# Substitutions in a nanobody designed against a HIT domain-containing protein

Target, a HIT domain-containing protein: MGTLGAGPEEEILSPVLGQAPTHFLVVPKAHISSVAGVDESNQATVGHIFTVIAKLCKELELDSYRVVSNIGDQAGQSVPHLHFHVLSGRDMTWPPG

Starting nanobody, numbered sequentially along the chain: EVQLQESGGGLVQAGGSLRLSCAASGRTDNIWIMGWFRQAPGKEREFVAEILTIGDSTYYADSVKGRFTISRDNAKNTVYLQMNSLKPEDTAVYYCAAADVYNDRFNYWGQGTQVTVSS

The two are predicted to dock like this:
């Protein structure tokens, strides 16, 4: 698991080291439990995370991708630390799940 | 597959200390977070602490904050839980857990180690 150009506020976690990963995580280093824990005191962290996603996907030449974060047991979350899945590399259906 | 093995549990007097270890083996390359949970008899399993495998950011449940410290040895794929100022209510089976990038749940669990704090 490697860091892909991460800054001091976030980690970028890819299970496949190398060129164009089709699934990676962007995770704030600061603890926020999930999107439900976002408020005025920490919203700048979330905005920064989305800037990182946009820049990284451009650098990796990923033209189409989906950003996912799950909140709560029914949505599949059990890790109590905010993280964003970035998914690409295939046609993705709607609705998700 | 990832295997997690806890060690370091035991019997200790209130106010004492224990250090738990969790060794991860197998295909650990995709593990992004490890943590500790505990379960007392008749209670739901509860979160204790977590650590990111890159950058070592940590987070603790309120009930253990300031008394427990989670840490990681990168070279050994091992996570530790230093438990200080132990109380009888800390008595539980402690489980190491890990999550890989492909899952949104902790999907690897150790078998647990018993911690008993006597008054």
């Amino acid at each position: 698991m490697g860091t892909l150009g991460a800054g001091p506020e976030e980690e970028i976690l890819s299970p496949v080291l190398g060129q164009a990963p089709t699934h990676f995580l962007v995770v704030p280093k600061a603890h926020i439990s999930s999107v439900a824990g976002v408020d005025e005191s920490n919203q700048a962290t979330v905005g920064h995370i989305f800037t990182v996603i946009a820049k990284l996907c451009k650098e990796l030449e990923l033209d189409s991708y989906r950003v996912v974060s799950n909140i709560g047991d029914q949505a599949g979350q059990s890790v109590p630390h905010l993280h964003f899945h970035v998914l690409s590399g295939r046609d993705m259906t709607w609705p998700p799940g | 597959e990832v295997q997690l093995q806890e060690s370091g549990g035991g019997l200790v007097q209130a106010g004492g200390s224990l250090r738990l270890s969790c060794a991860a083996s197998g295909r650990t390359d995709n593990i992004w977070i490890m943590g500790w949970f505990r379960q007392a008899p008749g209670k739901e399993r509860e979160f204790v602490a977590e650590i990111l495998t890159i950058g070592d950011s940590t987070y603790y449940a309120d009930s253990v904050k300031g008394r427990f410290t989670i840490s990681r040895d990168n070279a050994k794929n091992t996570v530790y839980l230093q438990m200080n100022s132990l109380k009888p209510e800390d008595t539980a089976v402690y489980y190491c857990a890990a999550a890989d990038v492909y899952n949104d749940r902790f999907n690897y669990w150790g078998q647990g180690t018993q911690v008993t704090v006597s008054s």

All structures and binding changes described here are computed, not measured in the laboratory.

## 1. W32Q/S57F/D104S

The W32Q/S57F/D104S design is expected to be a much weaker binder than its parent, the starting nanobody. It cannot be placed reliably on the target. In the parent, CDR1 Trp32 covers target Leu13, Leu25, Val27, Val79 and His83, CDR2 Ser57 grazes target Lys29, and CDR3 Asp104 hydrogen-bonds to target Asn70, His83 and His85. Removing both the indole and the carboxylate plausibly strips away two anchors, although the substitutions cannot be judged separately.

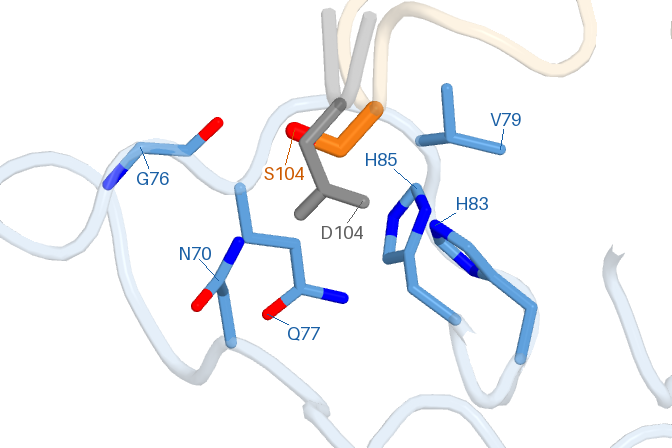
D104S overlaid on the parent's pose near target Asn70, His83 and His85, with the old side chain gray, the new one orange and target residues blue. Each close-up shows one of several predicted models, with close polar atoms joined by dashes; the text follows the consensus of the predictions, so the two can differ.

## 2. E50T/S57H

The predicted effect of E50T/S57H is negative, and the binding mode becomes uncertain. In the parent's CDR2, Glu50 lies against target His81 and hydrogen-bonds to it, while Ser57 makes only marginal contact. Threonine is shorter and uncharged and may fail to engage His81, but the bulkier histidine at 57 could also contribute.

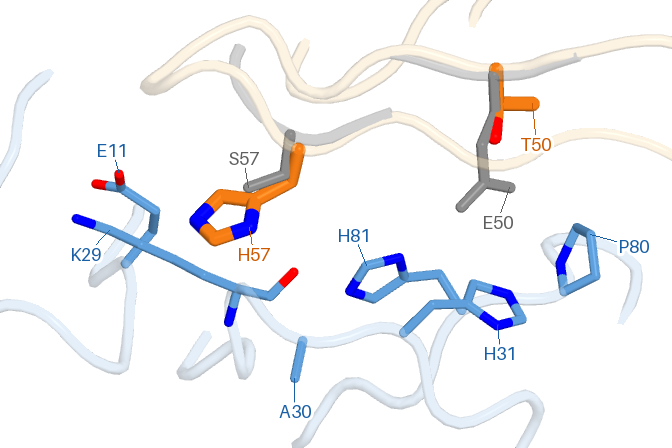
E50T/S57H overlaid on the parent's pose, with target Lys29, His31 and His81.

## 3. D29R/L52Y

With D29R/L52Y, predicted affinity decreases sharply. No dependable pose emerges. The parent's CDR1 Asp29 forms a main-chain hydrogen bond with target Met1, and CDR2 Leu52 rests against target His81. Tyrosine may be too large for that space, or the charge reversal at 29 may disturb CDR1.

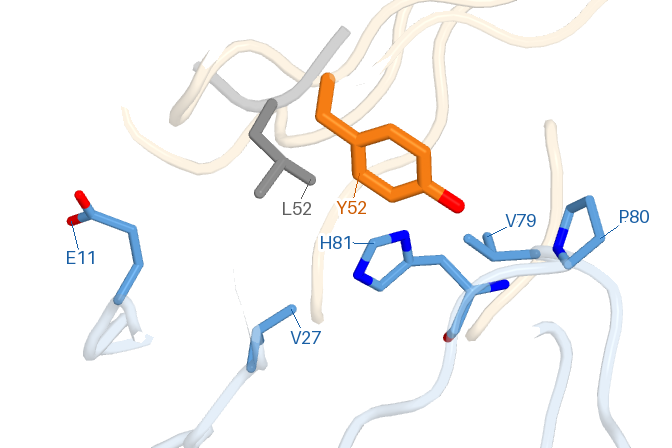
L52Y with target Glu11, Val27 and His81.

## 4. I54G

I54G is expected to leave affinity essentially unchanged, and the parent is retained. CDR2 Ile54 contacts target Met1, Gly2, Glu11 and Leu13, whereas glycine only brushes Thr3, Glu11 and Leu13. The binder's Gly55 gains a backbone hydrogen bond to target Glu11, and its Asp104 settles against target His85. These gains may offset the lost packing, suggesting that a large side chain at 54 is dispensable.

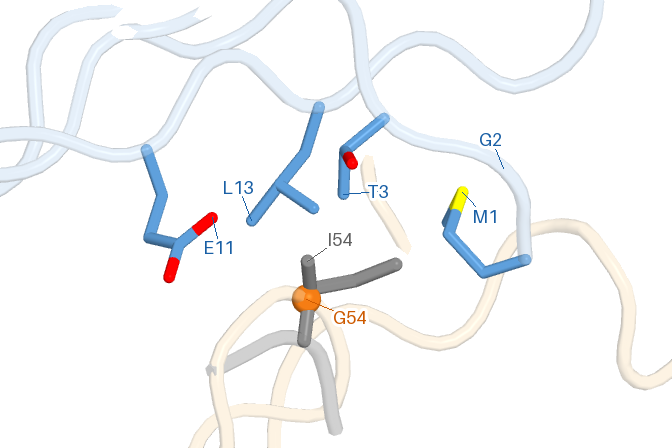
I54G with target Met1, Gly2, Glu11 and Leu13.

## 5. D29M/G55N

D29M/G55N is expected to reduce affinity. CDR2 Asn55 hydrogen-bonds to target Glu11, which glycine scarcely reached, but Met29 loses the main-chain link to target Met1. In CDR3, Tyr102 gains a backbone bond to target Gln19, while Val101 and Arg105 lose hydrogen bonds to target His23 and Asp73. The losses across two loops appear to outweigh the new bonds.

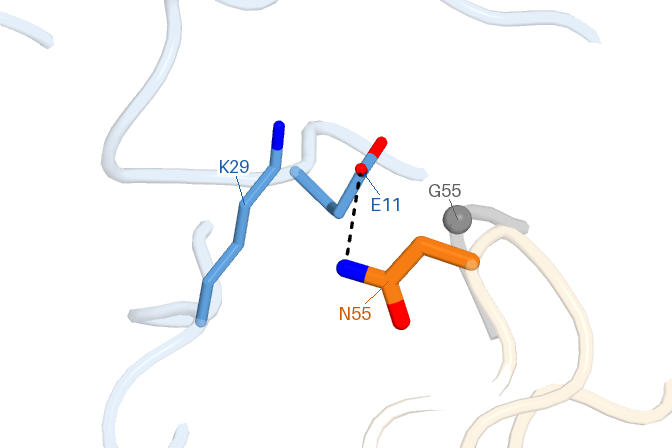
G55N with target Glu11 and Lys29.

## 6. E50D/V101I

For E50D/V101I the predicted effect is positive, and this design becomes the parent. Asp50 keeps the hydrogen bond to target His81, which now also meets the binder's Ile33 and Phe-like ring of Tyr59 but no longer Leu52. In CDR3, Ile101 retains valine's contacts with target Met1, Pro15 and Leu25 and extends to Phe24, with packing against His23 replacing a backbone hydrogen bond. The shorter acid may let neighbors close around His81, and the extra carbon at 101 may fill a largely nonpolar patch. Either could account for the gain.

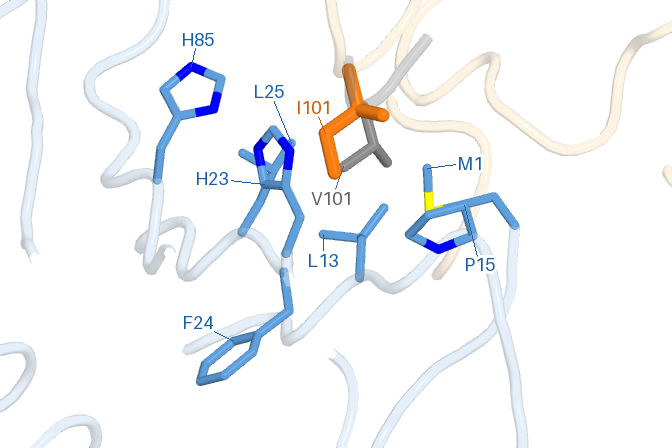
V101I with target Met1, Pro15, His23, Phe24 and Leu25.

## 7. N30D/D50E

Predicted affinity decreases with N30D/D50E. CDR1 residue 30 remains at the fringe of target Met1 and Pro15. The restored Glu50 still bonds to target His81, but the binder's Ile33 and Tyr59 lose contact with that histidine, and its Arg105 loses a salt bridge to target Asp73. This fits a preference for the shorter acid at 50, though the new charge at 30 may share responsibility.

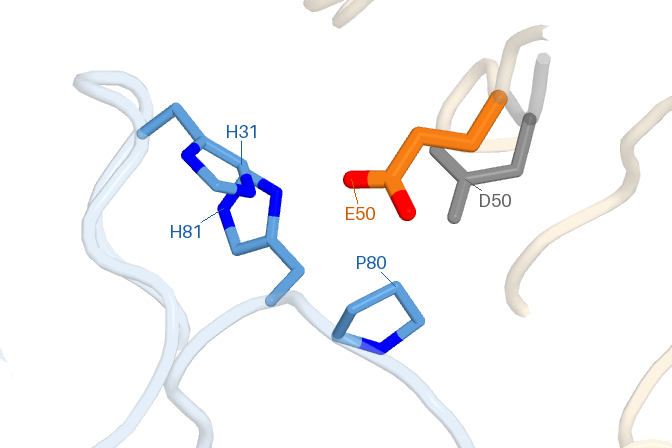
D50E with target His31, Pro80 and His81.

## 8. I101H/Y102S

The I101H/Y102S design is expected to be a weaker binder. In CDR3, His101 keeps contact with target Pro15, His23 and Leu25 but gives up Met1 and Phe24. Ser102 hardly reaches target His23, against which the tyrosine rested. A polar ring probably suits this patch less well than isoleucine, and shrinking residue 102 removes further packing.

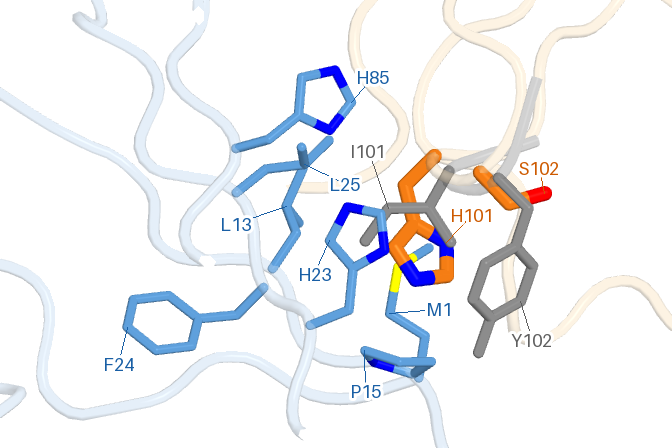
I101H/Y102S with target Met1, Pro15, His23, Phe24 and Leu25.

## 9. R105F

R105F alone has a negative predicted effect. CDR3 Arg105 forms a salt bridge and a hydrogen bond to the backbone of target Asp73, and lies along Gly76 and Ser78. Phenylalanine keeps only the Ser78 contact. Its ring offers neither charge nor hydrogen-bond donors, which likely makes it a poor partner for this polar stretch.

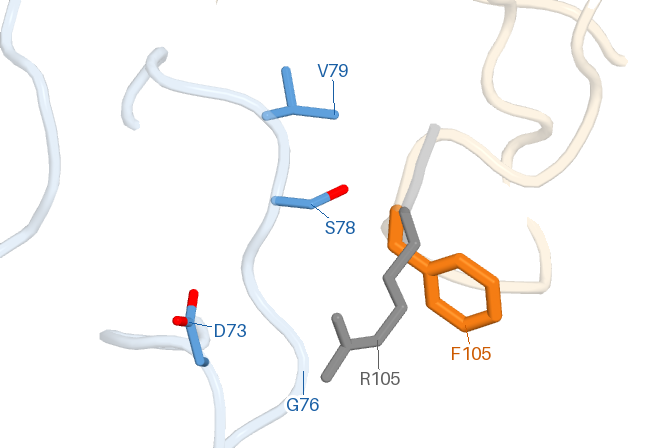
R105F with target Asp73, Gly76 and Ser78.

## 10. Y59F

Y59F is expected to enhance affinity and is carried forward. The CDR2 ring still lies against target His31 and His81 but no longer contacts Pro80, and target Met1 exchanges the binder's Ile101 for Trp32. The tyrosine hydroxyl had no evident hydrogen-bond partner on the target, so removing it may avoid the cost of burying a polar group. The contacts alone do not explain the gain.

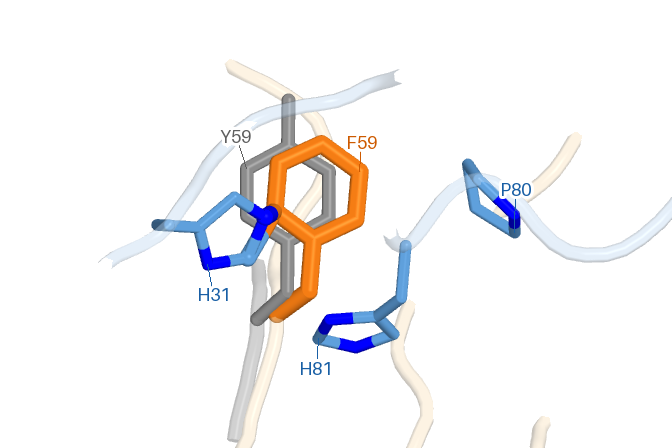
Y59F with target His31, Pro80 and His81.

## 11. N30L/W32T

N30L/W32T is expected to reduce affinity greatly. Leu30 is as peripheral as the asparagine it replaces. Thr32 contacts target Met1, Leu13 and Leu25 but no longer spans to Val79 and His83 as tryptophan did, and the binder's Tyr102 leaves target His23. Loss of the broad indole is the likelier cause, in line with design 1, although neither design isolates it.

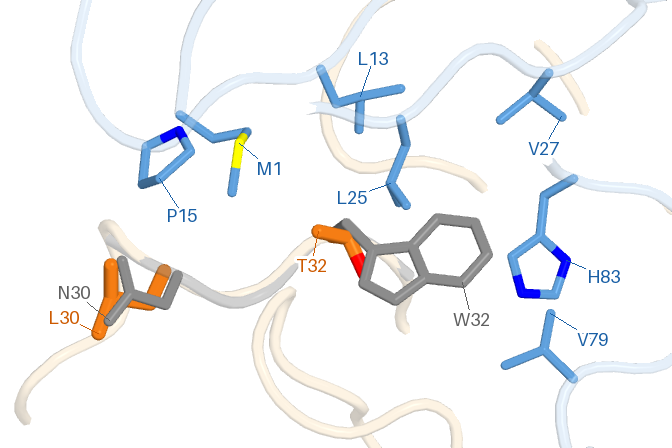
N30L/W32T with target Met1, Leu13, Leu25, Val79 and His83.

## 12. D29N/I54V/T58V

Predicted affinity increases with D29N/I54V/T58V, which becomes the new parent. Asn29 keeps the main-chain bond to target Met1 and adds hydrogen bonds to the backbones of Met1 and Pro15, plausibly because an amide can donate where a carboxylate cannot. Val54 preserves isoleucine's contacts with target Met1, Gly2, Thr3 and Leu13, and CDR2 residue 58 makes no lasting target contact before or after. Nearby, the binder's Asp56 backbone and Ser57 gain hydrogen bonds to target Glu11. The benefit cannot be assigned to one substitution.

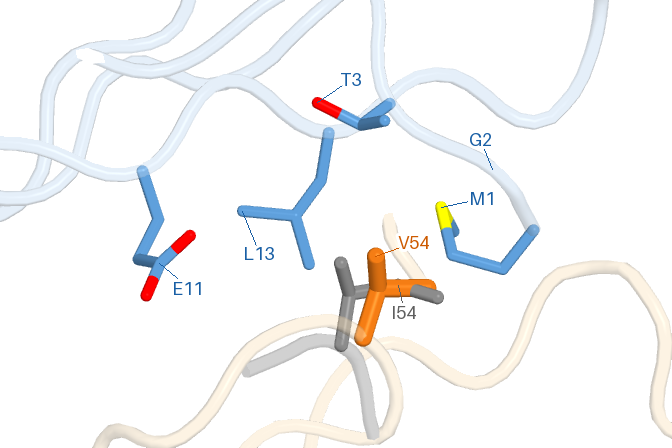
I54V with target Met1, Gly2, Thr3, Glu11 and Leu13.

## 13. G55P/I101G/Y102H

The predicted effect of G55P/I101G/Y102H is strongly negative. Pro55 gains packing against target Glu11 and Lys29, and His102 trades tyrosine's contact with target His23 for a backbone bond to Gln19. Gly101, however, only skims the surface that isoleucine covered at target Pro15, His23, Phe24 and Leu25, and the binder's Asn29 loses its added hydrogen bonds. Emptying that patch is a likely cause, though proline may also constrain CDR2.

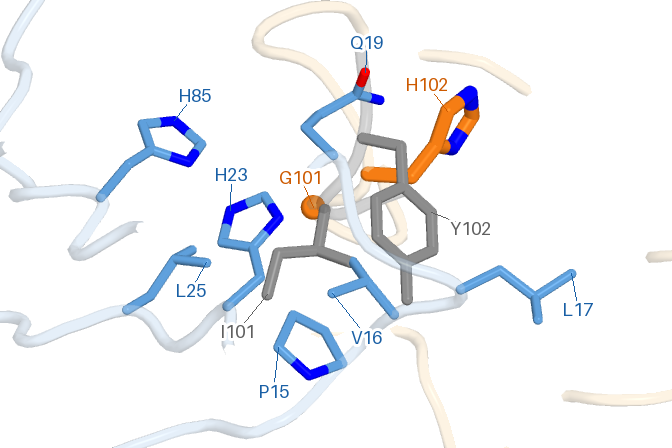
I101G/Y102H with target Pro15, Gln19, His23 and Leu25.

## 14. S57N/D104Y

S57N/D104Y is expected to give a far weaker binder. Asn57 bonds to the backbone of target Pro28 instead of to Glu11. Tyr104 makes only glancing contacts and loses aspartate's hydrogen bonds to target Asn70, His83 and His85. This polar site appears to need a compact carboxylate, consistent with design 1, but both designs also change residue 57.

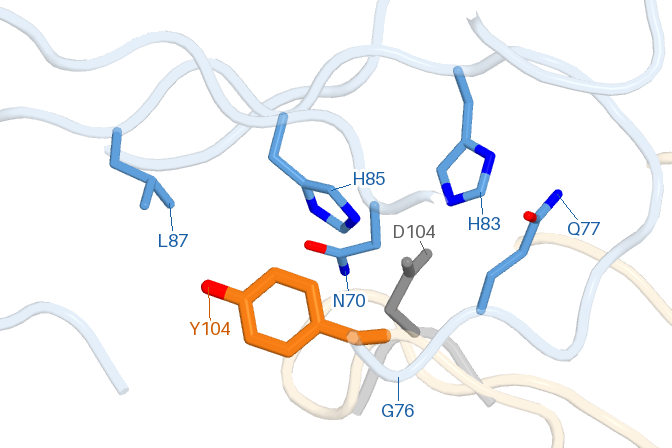
D104Y with target Asn70, His83 and His85.

## 15. D56S/F106Q

D56S/F106Q is expected to enhance affinity, and both substitutions are kept. CDR2 Ser56 retains the backbone bond to target Glu11 and adds one through its side chain, while Ser57 gains a backbone bond to the same glutamate. Removing a negative charge beside Glu11 plausibly helps. CDR3 Gln106 gives up phenylalanine's backbone bond to target Ser78 and its packing against Ser78 and Val79, and the binder's Arg105 loses its bonds to target Asp73. Framework Phe37 now meets target Pro80. Whether Gln106 helps or is merely tolerated is unresolved.

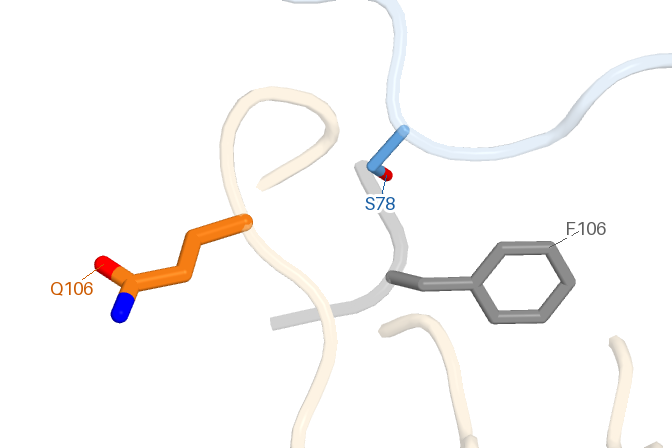
F106Q beside target Ser78, with the parent overlaid on the new pose.

## 16. I31V

With I31V, predicted affinity decreases, so the parent is retained. Both isoleucine and valine at this CDR1 position make only slight contact with target Met1. The contacts do not explain the loss, which might reflect weaker support for the loop.

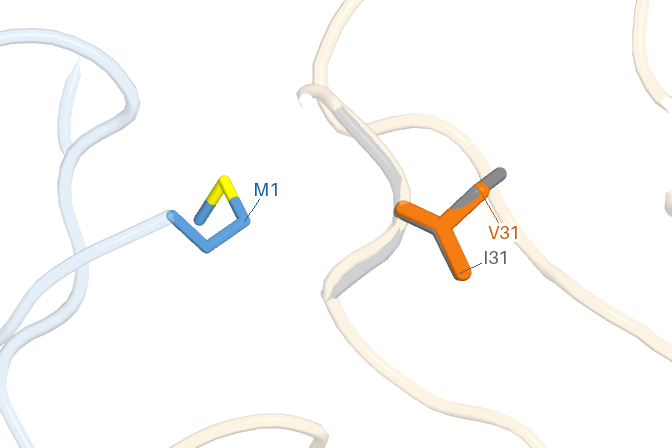
I31V with target Met1.

## Final design and target preferences

Design 15 is the best overall, carrying D29N/E50D/I54V/D56S/T58V/Y59F/V101I/F106Q. Its interface is modelled with confidence, and it is expected to bind much more strongly than the starting nanobody.

Final sequence: EVQLQESGGGLVQAGGSLRLSCAASGRTNNIWIMGWFRQAPGKEREFVADILTVGSSVFYADSVKGRFTISRDNAKNTVYLQMNSLKPEDTAVYYCAAADIYNDRQNYWGQGTQVTVSS

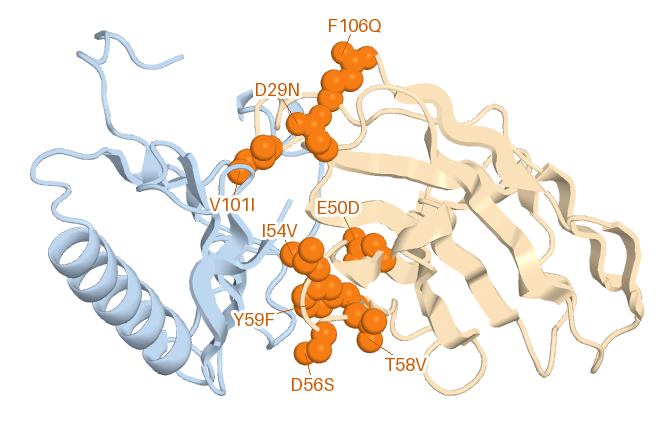
The final complex, with the target pale blue, the binder pale orange and side chains that differ from the start as orange spheres.

The predictions favor hydrophobic coverage of the target surface around Leu13, Pro15, Leu25 and Val79, supplied by a large aromatic at binder position 32 and a branched aliphatic at 101. They also favor short acids facing the target's histidines: binder Asp104 at His83 and His85, and Asp50 at His81, flanked by a phenylalanine ring at 59. Small hydroxyl side chains at 56 and 57 suit target Glu11, and asparagine at 29 suits the target backbone near Met1. Arginine is preferred to phenylalanine at 105, although its salt bridge is dispensable: in the final design it bonds to the backbone of target Gln74 instead. Position 54 tolerates smaller residues.

The predictions argue against small or polar replacements at 32 and 101, loss of the acid at 50 or 104, and shortening Ile31, and more tentatively against bulk at 52 or 57. Most of these preferences are inferred from combined substitutions, and only those at 31, 54, 59 and 105 rest on single changes.